Antibody Fv variants against an Erysipelothrix pyridoxamine 5'-phosphate oxidase family protein

The site on this pyridoxamine 5'-phosphate oxidase family protein from Erysipelothrix presents two kinds of surface. A helix mixes amide and hydrophobic side chains, while nearby strands and a loop display lysines, a tyrosine and backbone polar groups. A binder has to cover the nonpolar parts while compensating polar groups for the water they lose. Every structure and outcome here is computed, and none is measured.

Target sequence: MFEWVTGNAELEIVTLSDRSLTLNQNAMVHFVDSQFVLVGFSDDGKVGIKPVTKRDLELNAYPKQNLHKISIGKGYAKINNRALCDLIASKINKPLDGQKVIAEYDDHQHTLVFDLDAINTKGVIG

Starting Fv: VH: QVQLVQSGAEVKKPGASVKVSCKASGYTYTNEFMHWVRQAPGQGLEWMGYILMSKGKPKYNEKFRGKATMTSDTSASTAYMELSSLRSDDTAVYYCARNDNNGPLDEYWGQGTTVTVSS VL: DIVMTQSPSTLSASVGDRVTITCKASQDIEKDLAWYQQKPGKAPKLLISDASTLQSGVPSRFSGSGSGTEFTLTISSLQPDDFATYFCQQQEFLPLTFGQGTKLEIK

Modelled complex:
Amino acid sequence: MFEWVTGNAELEIVTLSDRSLTLNQNAMVHFVDSQFVLVGFSDDGKVGIKPVTKRDLELNAYPKQNLHKISIGKGYAKINNRALCDLIASKINKPLDGQKVIAEYDDHQHTLVFDLDAINTKGVIG
Amino acid sequence: QVQLVQSGAEVKKPGASVKVSCKASGYTYTNEFMHWVRQAPGQGLEWMGYILMSKGKPKYNEKFRGKATMTSDTSASTAYMELSSLRSDDTAVYYCARNDNNGPLDEYWGQGTTVTVSS
Amino acid sequence: DIVMTQSPSTLSASVGDRVTITCKASQDIEKDLAWYQQKPGKAPKLLISDASTLQSGVPSRFSGSGSGTEFTLTISSLQPDDFATYFCQQQEFLPLTFGQGTKLEIK
Repeated sequence: MFEWVTGNAELEIVTLSDRSLTLNQNAMVHFVDSQFVLVGFSDDGKVGIKPVTKRDLELNAYPKQNLHKISIGKGYAKINNRALCDLIASKINKPLDGQKVIAEYDDHQHTLVFDLDAINTKGVIG
Repeated sequence: QVQLVQSGAEVKKPGASVKVSCKASGYTYTNEFMHWVRQAPGQGLEWMGYILMSKGKPKYNEKFRGKATMTSDTSASTAYMELSSLRSDDTAVYYCARNDNNGPLDEYWGQGTTVTVSS
Repeated sequence: DIVMTQSPSTLSASVGDRVTITCKASQDIEKDLAWYQQKPGKAPKLLISDASTLQSGVPSRFSGSGSGTEFTLTISSLQPDDFATYFCQQQEFLPLTFGQGTKLEIK
């Protein structure tokens, strides 16, 4: 009689393709009330995805050209943005073809964060 | 594995309300979404919305905004859907459903709750 | 809302036949389409996710194909257990929407 542990059920995962970033169910929960996100790159090779709140929009807190649409599907959220995906691909010198990375939501910055170096490392997810 | 058990059939008069429950058993995790789908007699399926169980945050198909109210009780692993101001065209089978986020990609449905609205 | 149009609405076929049901989306949904089977008095059962991914326990005679706006469900050799109503569902955009259904009847 063994007690089996839960596998990767709690992980926040971003899947990167040539046209979109897809957030799994655990990652999407931070974005369920958002129509837009900010996407940024840090000097140390991280990507941040920040939900834009309704209040942020009402206050015009961010330049409109920095807003990227996010859509909610069944069990995931998707950022359809080929130019963004092209930029990520150039930073890692590889085409995006469904790579999965573990992300973590930073509660202080209200930003979902993943590391570009993890995209190049197979087996990081499991 | 997950099992969804819904409350029993209801017969209501126009103008009344009804609250359908959907209890999950088996293991659960923090970020599960419970979907509600209805099927009028002899008709197709309609997605009504979902609720993020852990936060009690619903998202409605606009068609059902104001008709349906979705809530959750995480301590009981139970989702609820209340239908208000019932009319005869609210007669349907109401299903809850969710997918296993990290399992074999299986989807779980409740057995359905028949709500009949008649004079 | 994305409209999902199934054809045919009703299909009569015999055991052993190859059956094809089509589903057309009003806009591009990539491969975010599911096929469901429903028997009278029962909840829908997921057969295929992501247009072509067969669910666990579903017989290999079921297959799905397509992307973009046009999708097919194929049953390669119809069995008595396959007489049911079939629904497609697009899963890319809220509200999630089903096709109107295809009733598969024995001839």

HC and LC mark the binder's heavy and light chains. Numbering is sequential along each chain and follows no antibody scheme.

Design 1 makes LC p.Asp32Arg, in CDR-L1, and ranks better than the start. The aspartate hydrogen-bonds to target Tyr76 and forms a salt bridge with target Lys78. Arginine gives up that bridge but lies against Tyr76, still hydrogen-bonds to it, and reaches the backbone of target Lys74 and Tyr76. Elsewhere, HC His35 and HC Lys59 gain contacts, while LC Gln91 loses its bond to target Tyr76 and LC Leu94 leaves target Ile72. A long hydrogen-bond donor appears to be worth more here than the charge pair. This becomes the running best.

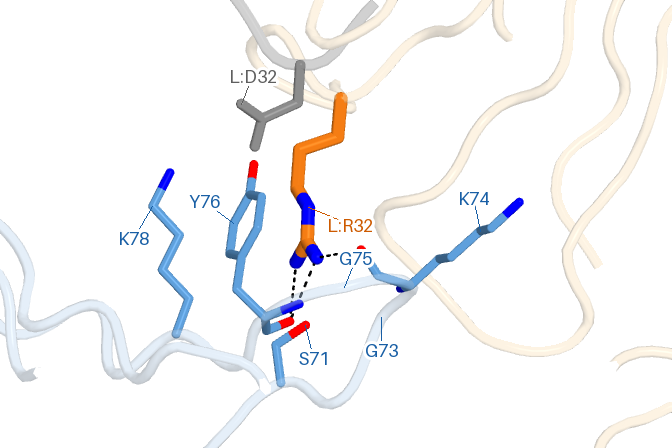
LC p.Asp32Arg, with the old side chain gray, the new one orange, and target residues including Lys74, Tyr76 and Lys78 blue. Here and below, any dashes link polar atoms that lie close in one sampled model; the text goes by what most predictions agree on, which may be fewer bonds.

Design 2, HC p.Thr30Lys in CDR-H1, leaves computed binding about level. Threonine hydrogen-bonds to target Glu10, whereas lysine finds no lasting partner. Shifts elsewhere may offset one another: LC Glu92 gains a salt bridge to target Lys78, for example, as HC Lys59 loses its bridge to target Asp33. The running best stands.

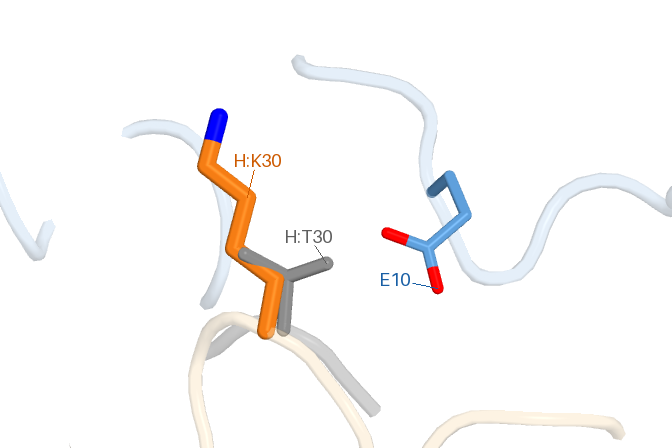
HC p.Thr30Lys beside target Glu10.

Design 3 combines HC p.Thr30Lys/p.Asn99Asp and ranks far worse. In the running best, HC Thr30 hydrogen-bonds to target Glu10, and HC Asn99 in CDR-H3 to target Gln25. The variant cannot be placed reliably on the target, so its contacts are unknown. Since the lysine alone is neutral, the aspartate is the likely cause, perhaps because a charge is costly to bury where an amide sits. Neither substitution is kept.

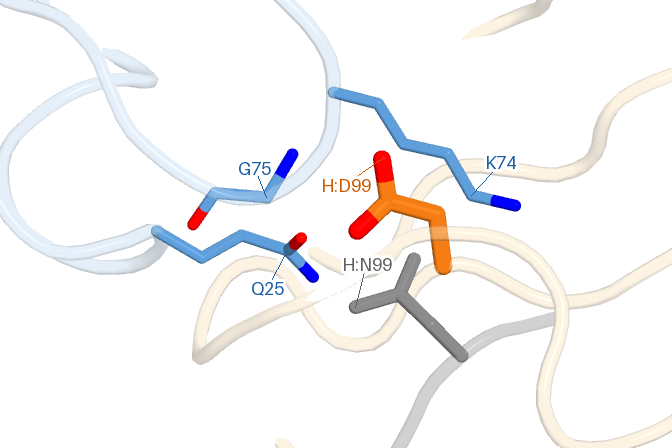
HC p.Asn99Asp, overlaid on the earlier design's pose, with target Gln25, Lys74 and Gly75.

With design 4, HC p.Leu52Tyr/p.Asn101Gln, predicted affinity decreases. At HC 52 in CDR-H2, tyrosine rests against target Val29 as leucine does. At HC 101 in CDR-H3, asparagine packs against target Gln25, but the longer glutamine only grazes it. HC Asn31 also loses its packing with target Asn26. A looser fit along the helix may be responsible, though the two substitutions cannot be separated. Both are dropped.

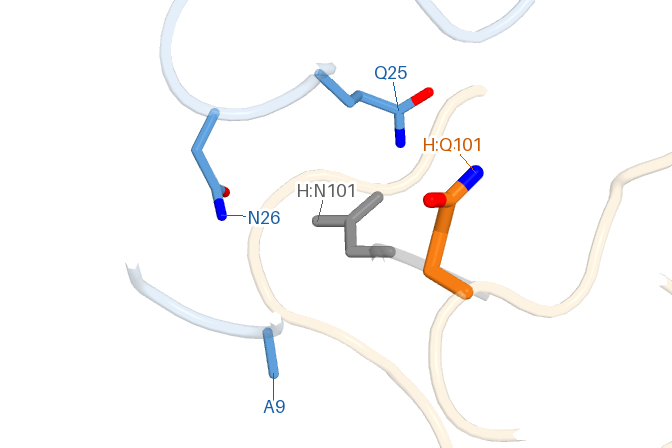
HC p.Asn101Gln with target Ala9, Gln25 and Asn26.

Design 5 places LC p.Glu92Tyr in CDR-L3, and computed binding goes up. The glutamate's backbone hydrogen-bonds to target Ser71. With tyrosine, the backbone bonds to target Tyr76, and the residue also packs against target Lys78 and hydrogen-bonds to target Asn80. LC Phe93 now meets target Ser71 and LC Leu94 pairs with the backbone of target Ile72. These gains apparently outweigh some lost contacts and the approach of LC Arg32 to the like charge of target Lys78. The tyrosine is carried forward.

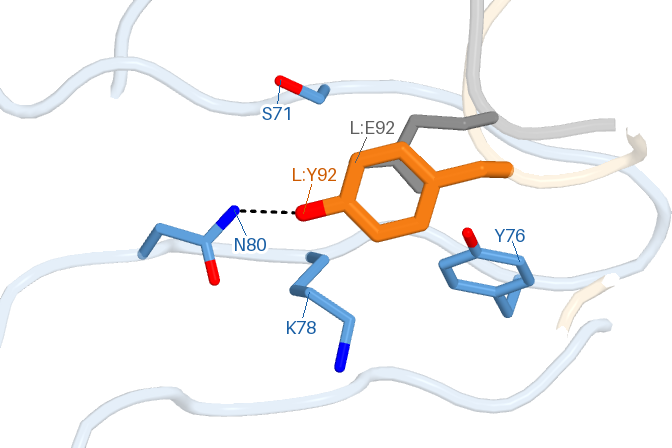
LC p.Glu92Tyr among target Ser71, Tyr76, Lys78 and Asn80.

Design 6, HC p.Thr30Lys/LC p.Phe93Ile, is superior by the score. HC Thr30 by now only brushes target Glu10, and lysine makes no stable contact. In CDR-L3, isoleucine sits against target Ser71 just as phenylalanine does. The lysine's neutral result in design 2 points toward the isoleucine, but that comparison has a different background, and the contacts do not explain the gain. Both substitutions enter the running best.

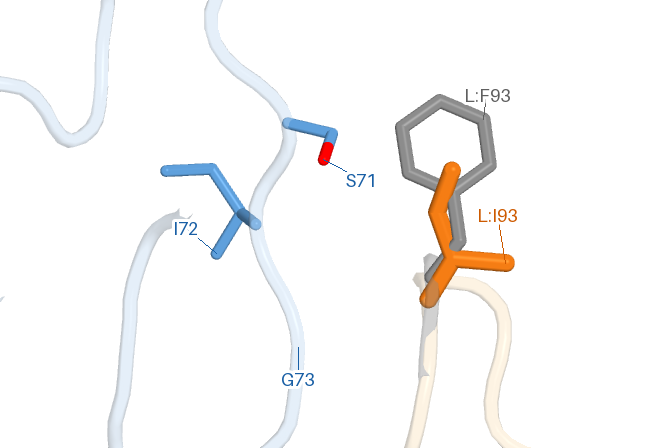
LC p.Phe93Ile next to target Ser71, Ile72 and Gly73.

For design 7, HC p.Glu32Ile/LC p.Arg32His, computed binding goes down. HC 32, in CDR-H1, has no regular contact with the target as either residue. At LC 32, histidine retains arginine's packing against target Tyr76 and adds hydrogen bonds to target Tyr76 and Lys78. The contacts therefore offer no reason for the decline, and added hydrogen bonds evidently do not guarantee a better rank. The pair is set aside.

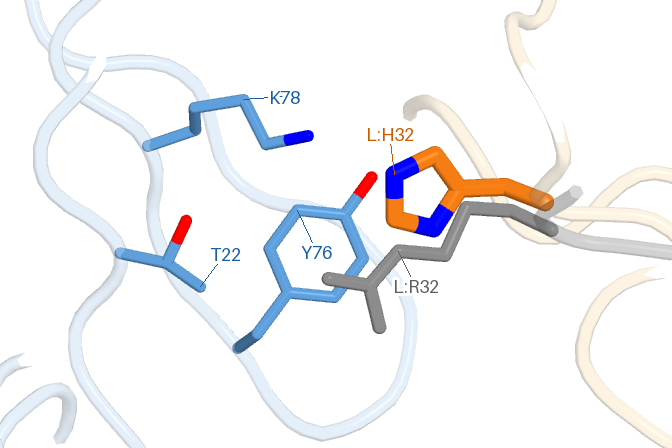
LC p.Arg32His with target Thr22, Tyr76 and Lys78.

Design 8 carries HC p.Asn101Pro and ranks about the same as the running best. Asparagine makes only glancing contact with target Gln25 in this background, and proline packs against it more fully. CDR-H3 seems to tolerate a rigid ring in place of the amide without profiting from it. Asparagine stays.

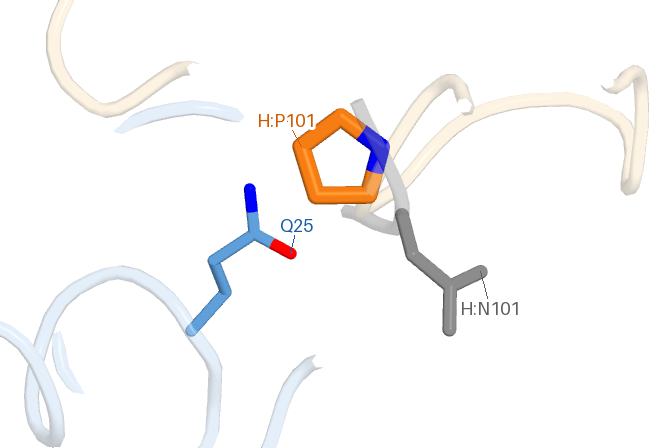
HC p.Asn101Pro beside target Gln25.

In design 9, HC p.Glu32Val, predicted affinity is essentially unchanged. Neither side chain engages the target consistently, which fits an indifference to losing the charge. As valine resembles isoleucine, the result also hints that LC His32 is the costly part of design 7. The valine is not adopted.

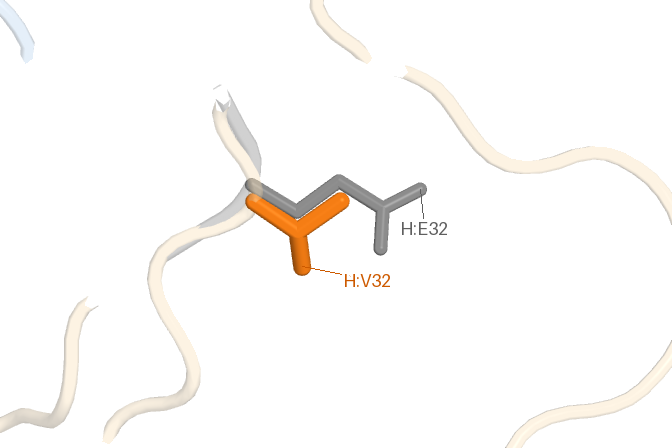
HC p.Glu32Val, with no target residue near enough to draw.

Design 10, LC p.Glu30Tyr/p.Tyr92Lys, is far inferior by the score. LC Glu30 in CDR-L1 forms a salt bridge with target Lys78, while its replacement merely skims target Asn80. Lysine at LC 92 keeps the backbone hydrogen bond to target Tyr76. LC Arg32 regains a bond to the backbone of target Lys74, but LC Ile93 comes away from target Ser71. Removing an acid and adding a base near Lys78 plausibly makes this patch too positive, although neither change is tested alone. The running best is retained.

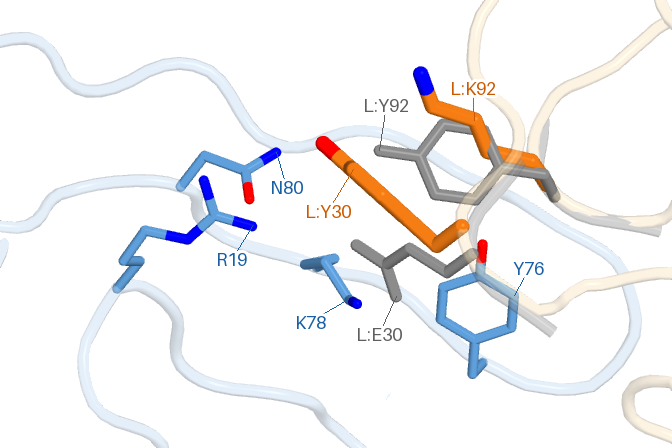
LC p.Glu30Tyr/p.Tyr92Lys with target Arg19, Tyr76, Lys78 and Asn80.

Design 11 introduces HC p.Tyr29Met in CDR-H1, and computed binding holds about steady. Ring and thioether alike make only marginal contact with target Ala9, so the position probably contributes little to the interface. Tyrosine remains.

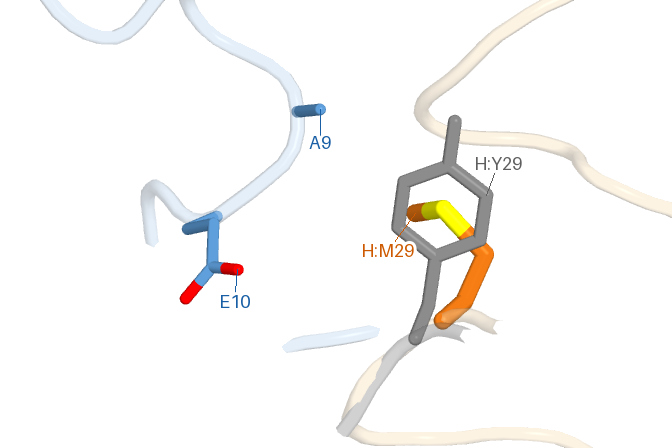
HC p.Tyr29Met near target Ala9 and Glu10.

With design 12, LC p.Gln91Tyr in CDR-L3, predicted affinity decreases sharply. Both residues pack against target Lys74 and share a backbone-to-backbone hydrogen bond with it. The differences lie around them: framework LC Tyr36 loses its hydrogen bond to that lysine and LC Ile93 loses target Ser71, though HC Asn101 gains packing with target Gln25. The bulky ring may disturb the pocket that holds Lys74. Glutamine is kept.

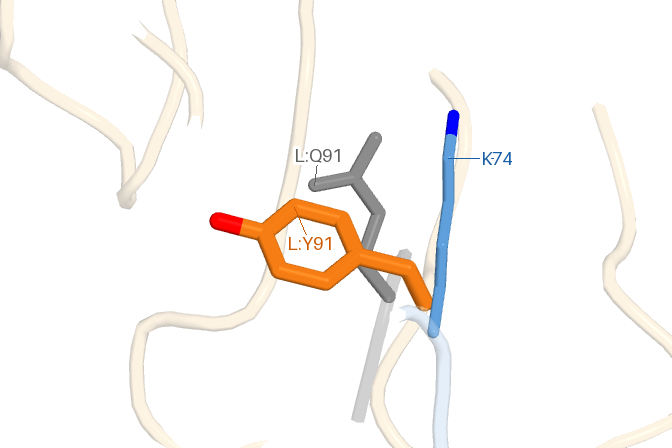
LC p.Gln91Tyr beside target Lys74.

Design 13, LC p.Arg32Val, ranks worse. Arginine lies against target Tyr76, whereas the short, branched valine hardly reaches it. The lost packing is the likely cost, and arginine stays in the running best.

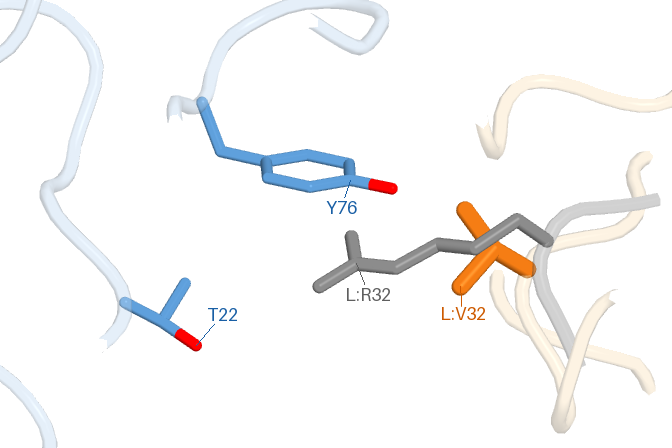
LC p.Arg32Val with target Thr22 and Tyr76.

Design 14 joins HC p.Asn101Asp/LC p.Arg32Phe, and computed binding goes down steeply. Aspartate packs against target Gln25, which asparagine only grazes. Phenylalanine keeps arginine's contact with target Tyr76 and extends to target Lys78, so lost contacts do not explain the result. A charge against the helix or the absence of arginine's polar end could each matter, and this design cannot distinguish them. Both substitutions are discarded.

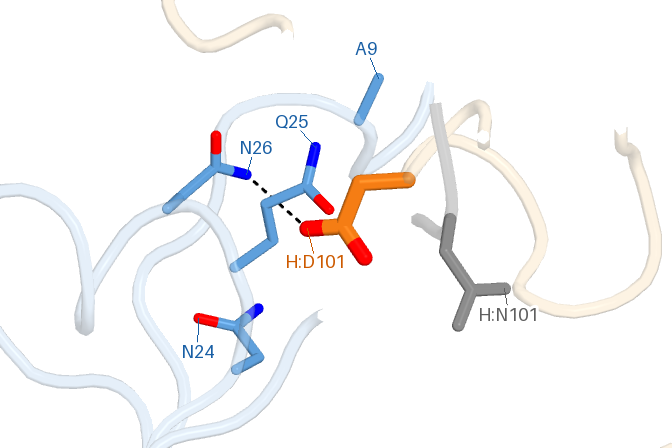
HC p.Asn101Asp with target Ala9, Asn24, Gln25 and Asn26.

Design 15, HC p.Tyr50Val in CDR-H2, is about equal by the score. Tyrosine lightly touches target Met28, Val32 and Ile72, and valine holds none of these contacts. Meanwhile HC Lys59 gains a hydrogen bond to the backbone of target Val32 and HC Asn101 packs against target Gln25, perhaps offsetting a small loss. The running best does not change.

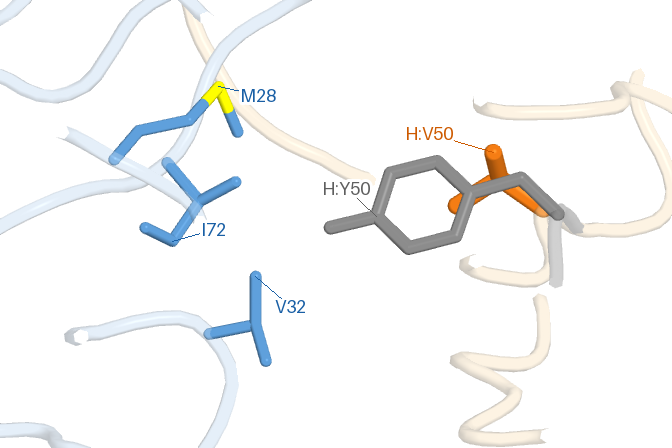
HC p.Tyr50Val with target Met28, Val32 and Ile72.

The best of the series is design 6, which carries HC p.Thr30Lys and LC p.Asp32Arg/p.Glu92Tyr/p.Phe93Ile. It ranks far better than the start, and its interface is predicted with confidence.

Final Fv: VH: QVQLVQSGAEVKKPGASVKVSCKASGYTYKNEFMHWVRQAPGQGLEWMGYILMSKGKPKYNEKFRGKATMTSDTSASTAYMELSSLRSDDTAVYYCARNDNNGPLDEYWGQGTTVTVSS VL: DIVMTQSPSTLSASVGDRVTITCKASQDIEKRLAWYQQKPGKAPKLLISDASTLQSGVPSRFSGSGSGTEFTLTISSLQPDDFATYFCQQQYILPLTFGQGTKLEIK

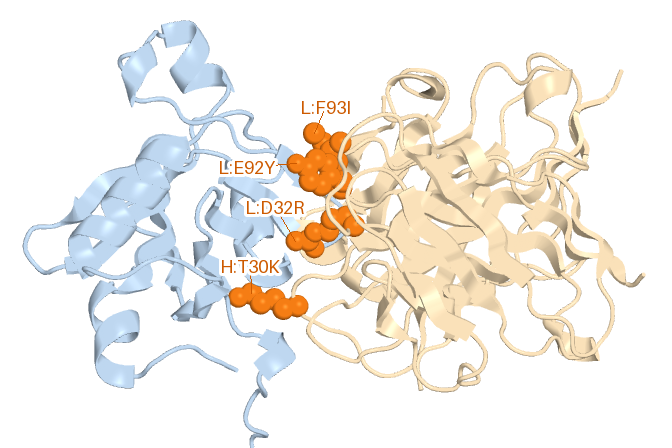
The whole final complex, with the target pale blue, the binder pale orange and side chains that differ from the start as orange spheres.

The predictions favor a binder that surrounds target Lys74. HC Glu107 supplies the countercharge, LC Tyr36 a hydrogen bond, and HC His35, HC Asn99, LC Gln91 and LC Leu96 the packing. On the target helix, HC Phe33 and HC Leu52 give hydrophobic cover around Val29, while HC Asn31, Asn99 and Asn102 hydrogen-bond to target Gln25 or Asn26. HC Lys57 pairs with target Asp33. Many of these positions are never varied, so their roles rest on modelled contacts alone.

Along the target strands, the predictions prefer arginine at LC 32 against Tyr76, tyrosine over glutamate at LC 92, and probably isoleucine at LC 93 and an acid at LC 30 facing target Lys78. LC Leu94 adds backbone pairing with target Ile72. They disfavor tyrosine at LC 91, short side chains at LC 32 and, less certainly, an acid at HC 99 or a more positive LC 30 and 92 pair. The single substitutions tried at HC 29, 30, 32, 50 and 101 make little difference to predicted affinity.